A lone phenylalanine stands out at the binding site of this target, an ArsR family transcriptional regulator from Acetobacteraceae. It sits on a helix, in a surface that mixes greasy side chains with acidic ones. Our starting point is a 79-residue helical minibinder whose first two helices face that surface.

Target sequence: MKTHITEERRWRILSFLADASGRSLNEDVLLLCFRELGFPTDVVELRHDLDHLERHGCVKLIDYRLEMGRHLFVVRLTAGGLQTWRCERPVSGVAGRKPL

Starting binder: MSEEEEELLENQPENAEFLVRRLKRSVRRGKISVDKAFELMIILFAYFREVRGLTGNSRFVRFFERLIRRFLRFLRRNR

Co-folded model of the target and the binder:
Amino acid sequence: MKTHITEERRWRILSFLADASGRSLNEDVLLLCFRELGFPTDVVELRHDLDHLERHGCVKLIDYRLEMGRHLFVVRLTAGGLQTWRCERPVSGVAGRKPL
Amino acid sequence: MSEEEEELLENQPENAEFLVRRLKRSVRRGKISVDKAFELMIILFAYFREVRGLTGNSRFVRFFERLIRRFLRFLRRNR
């Protein structure tokens, strides 16, 4: 059942952002975090998850358009996203915190 | 420089430090090998070299060079 993996991946995005001191991470740094964790994901899956999280008020996607048509994509955790990570605000398609 | 560009520059050192701390922790815990951590470090630094070229910030360059040297020292100790 793919729903559990997708829901966990989305919770992990919030967890990474919550652990960052500025509560923001570049999209490509998030991909590296998943590689380090051994959690298979790619840029297409990550982008779909980020769009979902933004639609539900958990993150803000920021596109820094730089010279020469280049982009730097940054993901910022919102107050709502922090609440969702803490299991204080349920969001469809996002896992509750896993037992430790 | 715009407010957005200033925020971008302010966040980039924290992004690099965040991943480096995760890599060190994972090596210490035996979750990834030194070789895997080195691979990920190369990818991270190539990425931030690209980001540096987009921002043009010399302070970021000096910070990043220091981070690289410290991380390489860590990897040598843990081989």
């Amino acid at each position: 059942m793919k729903t559990h993996i997708t829901e966990e991946r989305r919770w992990r995005i919030l967890s990474f952002l919550a652990d960052a001191s500025g509560r923001s991470l570049n999209e490509d740094v998030l991909l590296l975090c998943f590689r380090e964790l051994g959690f298979p994901t790619d840029v297409v899956e990550l982008r779909h998850d980020l769009d979902h999280l933004e639609r539900h008020g958990c993150v803000k996607l920021i596109d820094y358009r730089l010279e020469m048509g280049r982009h730097l994509f940054v993901v910022r955790l919102t107050a709502g996203g922090l609440q969702t990570w803490r299991c204080e605000r349920p969001v469809s398609g996002v896992a509750g915190r896993k037992p430790l | 420089m715009s407010e957005e560009e200033e925020e971008l520059l302010e966040n980039q050192p924290e992004n690099a430090e965040f991943l480096v701390r995760r890599l060190k922790r994972s090596v210490r815990r035996g979750k990834i090998s030194v070789d895997k951590a080195f691979e990920l470090m190369i990818i991270l630094f190539a990425y931030f070299r690209e980001v540096r070229g987009l921002t043009g910030n010399s302070r970021f360059v000096r910070f990043f060079e220091r981070l690289i040297r410290r991380f390489l020292r860590f990897l040598r100790r843990n081989r």

Every structure and outcome here is computed, and none comes from a binding measurement. All changes are to the binder, and each variant is compared with the working design, the best one so far.

## Design 1

Would N15L, F18Y, F48L and L54N together be a gain or a loss for binding?

Result: A large predicted loss.

The variant cannot be placed reliably on the target. In the starting binder, Asn15 hydrogen-bonds to the backbone of the target's Asn26, which a leucine side chain cannot do. Binder Phe18 nestles among the target's Phe16, Asp19, Ala20, Leu25 and Cys33, while binder Phe48 and Leu54 add hydrophobic contacts from helix 2. Any of these changes could be responsible.

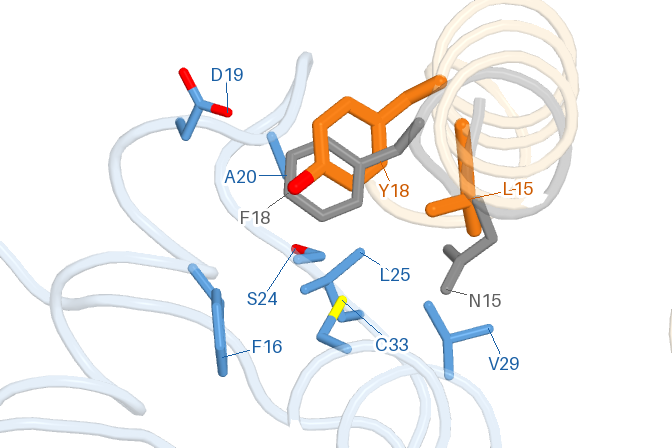
F18Y and N15L, with old side chains in gray, new ones in orange and target residues, including Phe16, Leu25 and Val29, in blue. Each close-up shows one of several predicted models, with close polar atoms joined by dashes; only those that persist from model to model count as bonds in the text.

## Design 2

Gain, loss or no change from S26R and F45E?

Result: A predicted gain.

On helix 1, Ser26 offers the target's Glu36 a hydrogen bond. Arginine lies along that glutamate and forms a salt bridge, a natural match for an acidic patch. Binder position 45 makes no lasting contact either way, so the arginine is the likelier cause, though it is not tested alone. Both changes enter the working design.

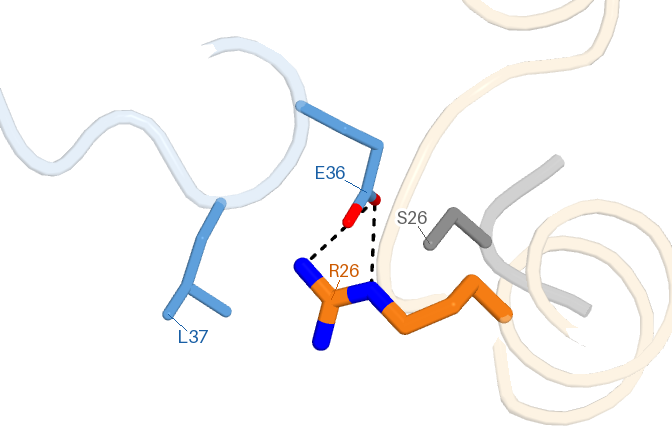
S26R beside the target's Glu36 and Leu37.

## Design 3

Is the variant with N11F, N15L, R26Y and L54I better, worse or a tie?

Result: Much worse, by prediction.

No dependable binding arrangement emerges. The changes remove the side chains that bond to the target's Ser24 (binder Asn11), Asn26 backbone (binder Asn15) and Glu36 (binder Arg26). Stripping out so much polar pairing plausibly leaves the helix poorly located.

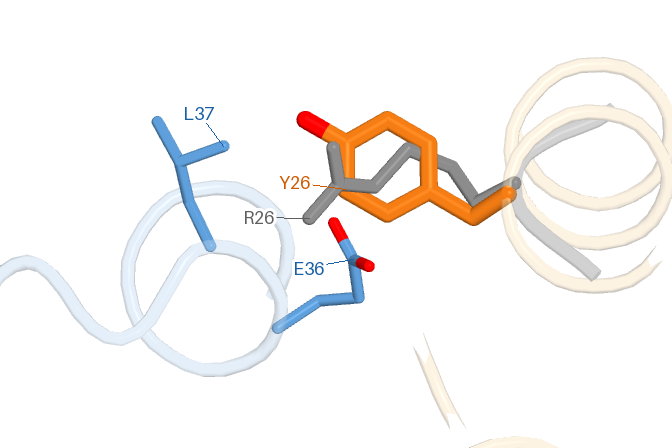
R26Y, laid onto the earlier design's pose, near the target's Glu36 and Leu37.

## Design 4

Do S33N and K36V improve the fit to the target?

Result: No, predicted binding worsens.

Binder position 33 is in a loop and position 36 is on helix 2. Neither holds a contact with the target before or after, so the contacts do not explain this loss.

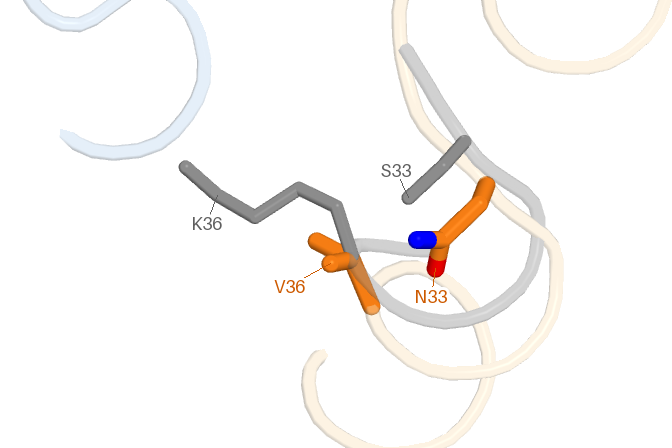
S33N and K36V, with no target residue close enough to draw.

## Design 5

Would E4L, R22I, R25K and L54F be a gain or a loss?

Result: A large loss in the model.

Binder Arg22 rests against the target's Phe16 and pairs with Glu36, whereas isoleucine only grazes Cys33. Lysine at binder position 25 keeps the charge but drops the salt bridge to the target's Asp19, and binder Arg26 loses its bridge too. Leu4 gives up the contact with the target's Tyr64, while Phe54 keeps its predecessor's partners. The missing charge pairs are a likely cost.

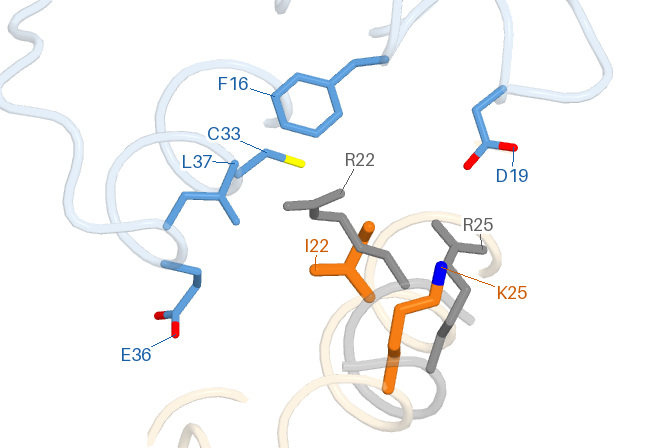
R22I and R25K near the target's Phe16, Asp19 and Glu36.

## Design 6

Gain, loss or no change from Q12S and Y47H?

Result: A predicted loss.

Binder Gln12 and Tyr47 both hydrogen-bond to the target's Asn26, one from each helix. Serine appears too short to reach it. Histidine keeps its bond and adds one to the target's Asp28, but elsewhere binder Arg21 loses its salt bridge with the target's Asp19. One new hydrogen bond does not guarantee a better interface.

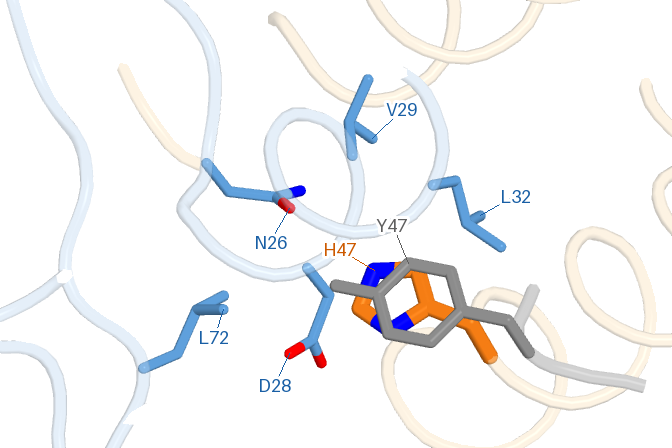
Y47H beside the target's Asn26 and Asp28.

## Design 7

Better, worse or tie for E7K, L8N, N15G and R26K?

Result: Predicted to be far worse.

The model finds no convincing placement. E7K reverses a charge that pairs with the target's Arg76, and L8N puts a polar group where leucine meets the target's Tyr64 and Leu72. Glycine removes the binder's Asn15 side chain and tends to loosen helices. With Arg26 also replaced, there are several plausible culprits.

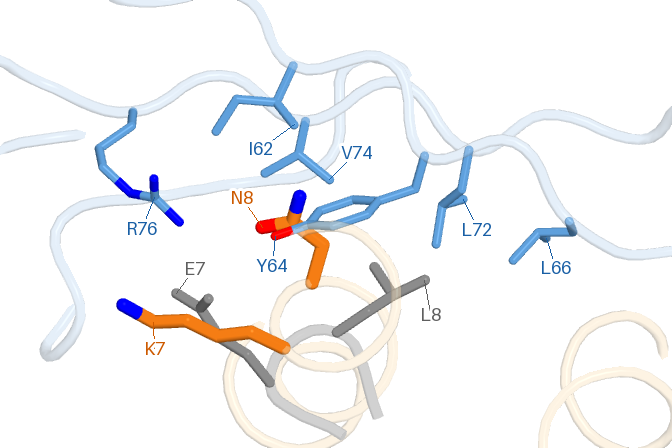
L8N and E7K, laid onto the earlier design's pose, near the target's Tyr64, Leu72 and Arg76.

## Design 8

Do E14D and L23V make the surfaces more complementary?

Result: No, computed binding worsens.

Binder position 14 only skims the target's Ser21 and Gly22 with either acid. At position 23, leucine touches the target's Glu36, but valine meets Leu37 instead, and binder Arg22 and Arg26 both lose their salt bridges to Glu36. Both new residues favor helices less than the old ones, so a shift in helix 1 may be involved.

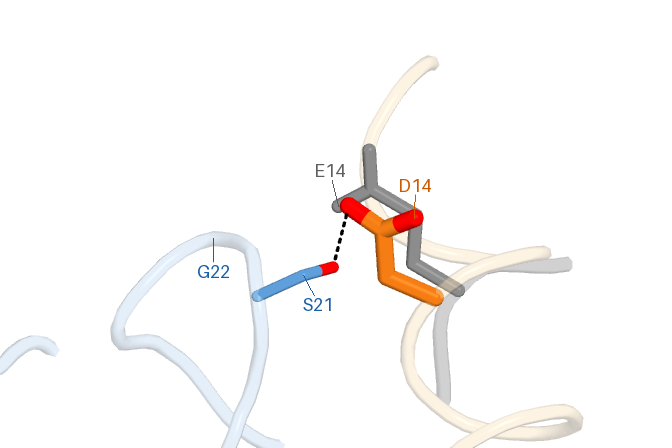
E14D near the target's Ser21 and Gly22.

## Design 9

Would E4W, R21H, R26H and Y47R be a gain or a loss?

Result: A large computed loss.

Histidine is shorter than arginine and mostly uncharged. At binder position 21 it lets go of the target's Asp19, and at 26 it keeps a hydrogen bond to Glu36 but no salt bridge. Binder Arg47 stays against the target's Asp28 without tyrosine's bond to Asn26, and Trp4 hardly reaches the target's Tyr64. The weakened polar contacts probably add up.

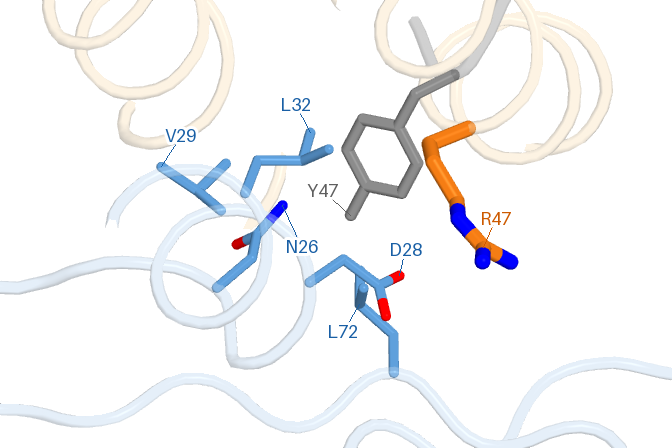
Y47R near the target's Asn26 and Asp28.

## Design 10

Gain, loss or no change from R22F, L23Y, E39Q and G53R?

Result: A gain, by prediction.

Phenylalanine at binder position 22 gives up a salt bridge but spreads across the target's Phe16, Cys33, Glu36 and Leu37. An aromatic ring suits this largely greasy patch, and binder Arg26 still supplies a charge for Glu36.

The other changes look less helpful. The binder's Tyr23 makes only glancing contact, its Gln39 makes nothing lasting, and its Arg53 sits near a like charge, the target's Arg70. Phe22 is the best guess for the gain, but all four changes go into the working design together.

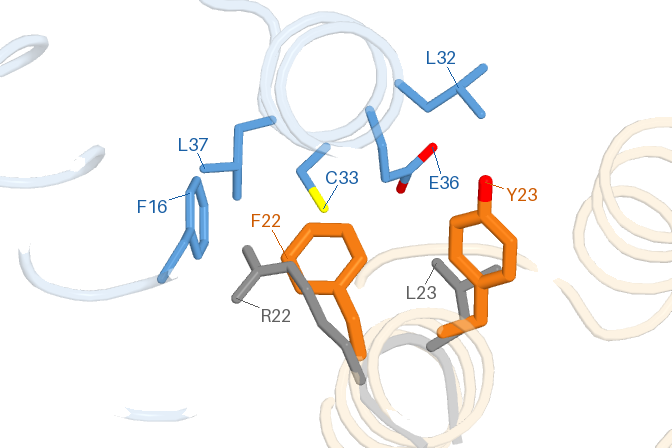
R22F and L23Y against the target's Phe16, Leu32, Cys33, Glu36 and Leu37.

## Design 11

Is the Y23F and F48W variant better, worse or a tie?

Result: Worse in the model.

Both new rings make firmer contact, binder Phe23 with the target's Leu32 and Glu36, and binder Trp48 with the target's Val29. Binder Arg26 no longer lies against Glu36, but the contacts otherwise offer little explanation for the loss.

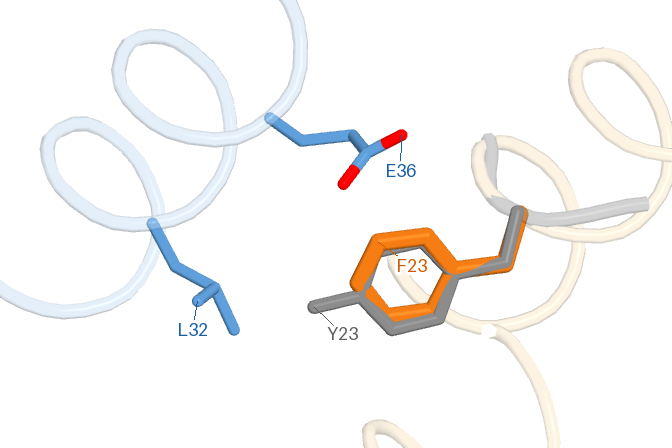
Y23F beside the target's Leu32 and Glu36.

## Design 12

Do N15S and Y47F improve the fit?

Result: No, predicted binding worsens sharply.

Serine at binder position 15 keeps the hydrogen bond to the target's Asn26 backbone but loses contact with Leu25 and Val29. Phenylalanine at 47 lacks the hydroxyl that now bonds to the target's Asn26 and Asp28. Two modest-looking trims thus thin out the same region, which may explain the size of the drop.

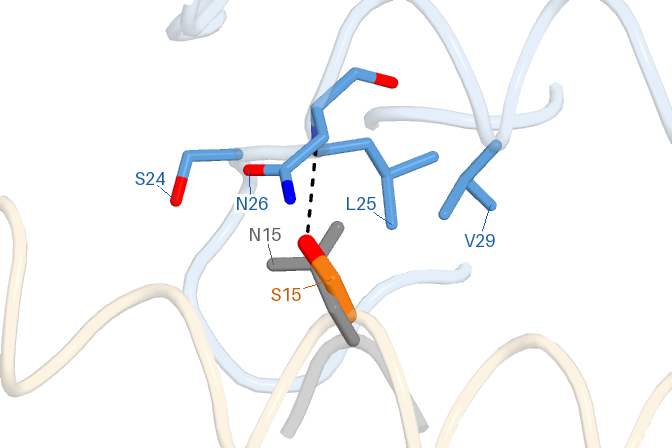
N15S among the target's Ser24, Leu25, Asn26 and Val29.

## Design 13

Would L8M, F22Y, R26Y and L40R be a gain or a loss?

Result: A large predicted loss.

Binder Tyr22 keeps the ring's contacts and adds a bond to the target's Cys33 backbone. Tyr26 abandons the target's Glu36, although binder Arg40 forms a replacement salt bridge. Met8 shifts from the target's Tyr64 and Leu72 toward Ile62 and Arg76. The replacement contacts may be poorer than the originals, but they do not clearly account for so large a loss.

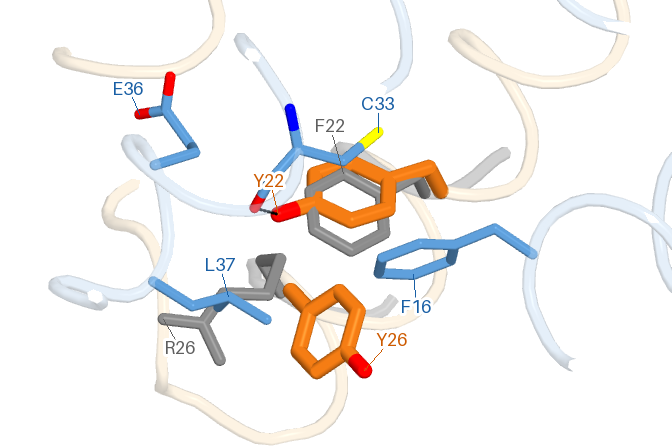
F22Y and R26Y near the target's Phe16, Cys33, Glu36 and Leu37.

## Design 14

Gain, loss or no change from E5D, E14I, R26Q and L54H?

Result: A modelled loss.

Neutral Gln26 cannot form arginine's salt bridge with the target's Glu36 and only brushes Leu37. Binder Asp5 leaves the target's Tyr64, His54 leaves its Leu66 and Arg70, and Ile14 touches its Gly22 without the former hydrogen bond. Binder Gln12 and Tyr47 also lose their bonds, so the damage looks widespread.

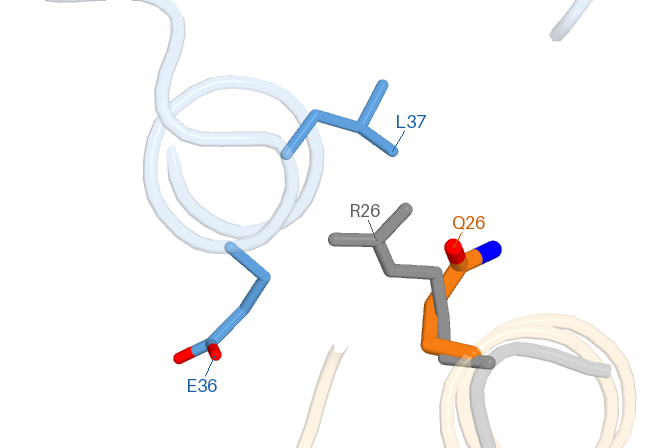
R26Q near the target's Glu36 and Leu37.

## Design 15

Better, worse or tie for E4A and K36V?

Result: A predicted tie.

Binder Ala4 settles against the target's Tyr64 and adds a backbone hydrogen bond, while binder Glu5 loses its contact with that ring, perhaps an even trade. Valine at binder position 36 gives up only a faint contact. The working design stays as it is.

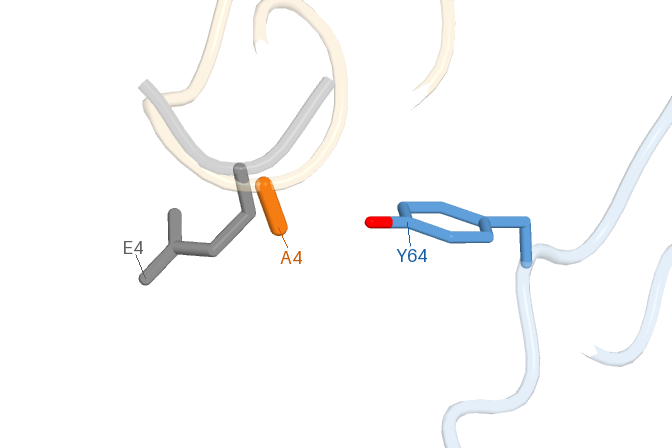
E4A beside the target's Tyr64.

## Design 16

Do L9S, N15S, F22R and I32L improve complementarity?

Result: No, binding is expected to be much worse.

The variant has no trustworthy position on the target. Binder Leu9 has no lasting contact to lose, and loop residue Ile32 touches only the target's Glu36. Earlier designs dock with arginine at 22, so that reversal alone seems an incomplete explanation. Losing the ring while also shrinking binder Asn15 may be too much.

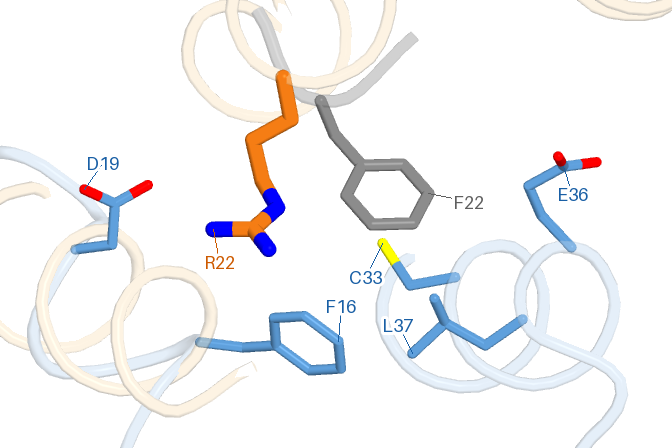
F22R, laid onto the earlier design's pose, near the target's Phe16, Cys33 and Glu36.

## Design 17

Would N11D, N15I, F18L and L54I be a gain or a loss?

Result: A large loss, by prediction.

Again the model cannot settle on a complex. Isoleucine cannot make binder Asn15's side-chain hydrogen bond, and leucine offers less surface than binder Phe18 to the hollow around the target's Phe16 and Leu25. These are the main suspects, though the changes at 11 and 54 may contribute.

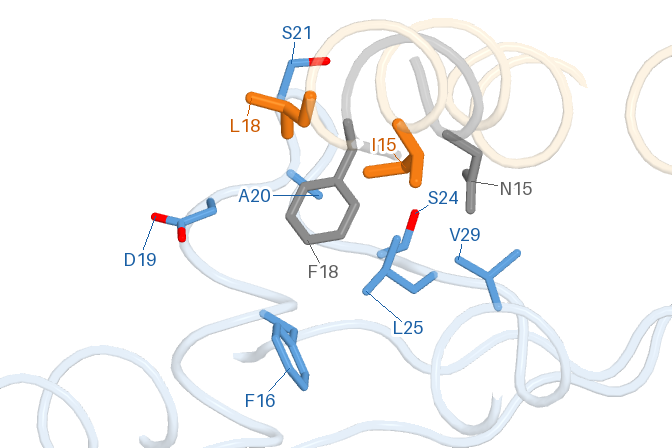
F18L and N15I near the target's Phe16, Leu25 and Val29.

## Design 18

Gain, loss or no change from N15S and K36V?

Result: A predicted loss.

Binder Ser15 again holds the target's Asn26 backbone but misses Leu25 and Val29. K36V was part of a tie on this same working design, which points to N15S as the cause. Asparagine seems to supply both the hydrogen bond and the bulk this spot needs.

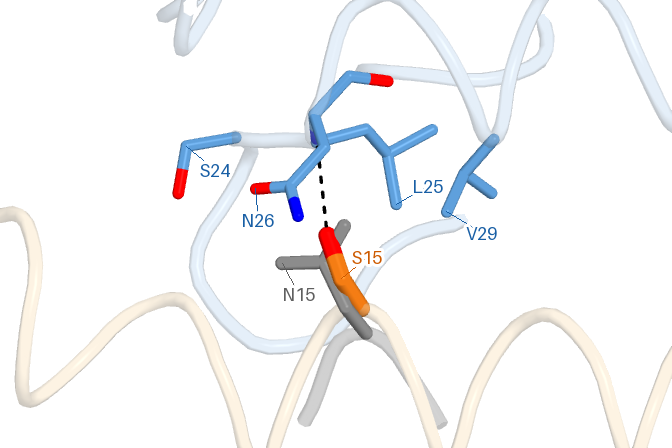
N15S beside the target's Leu25, Asn26 and Val29.

## What the target wants

Design 10 is the best overall and is predicted to bind far better than the start. It carries S26R and F45E from Design 2, plus R22F, L23Y, E39Q and G53R.

Final binder: MSEEEEELLENQPENAEFLVRFYKRRVRRGKISVDKAFQLMIILEAYFREVRRLTGNSRFVRFFERLIRRFLRFLRRNR

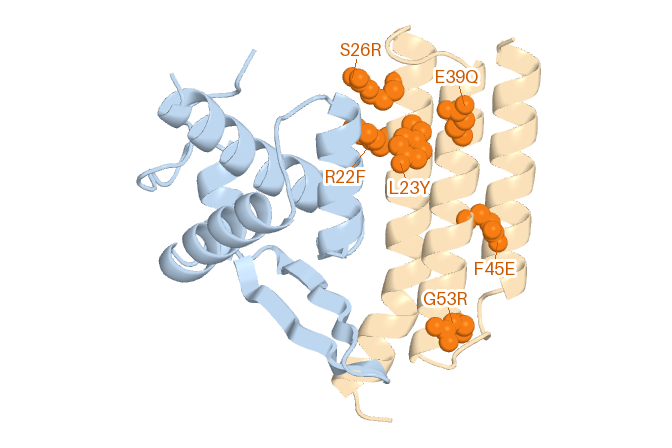
The final complex, with the target in pale blue, the binder in pale orange and side chains that differ from the start as orange spheres.

Since changes always come in groups, advice on any single position is an inference. On binder helix 1, the predictions favor phenylalanines at 18 and 22, covering the greasy patch around the target's Phe16 and Cys33. They also favor asparagine at 15, bonded to the target's Asn26 backbone and snug against Leu25 and Val29. Every design that replaces it fares worse.

Around that core, the predictions favor binder arginines at 21 and 25 for the target's Asp19, and at 26 for its Glu36. Binder Gln12 and Tyr47 supply hydrogen bonds to the target's Asn26, with the tyrosine also reaching Asp28. Leucines at binder positions 8 and 54 cover the target's strands, at Tyr64 and Leu66 respectively.

The predictions argue against shrinking Asn15 or making it hydrophobic, removing the Tyr47 hydroxyl, and swapping the salt-bridging arginines for shorter or neutral side chains. Extra bulk or an extra hydrogen bond brings no predicted benefit when the contacts already in place suffer.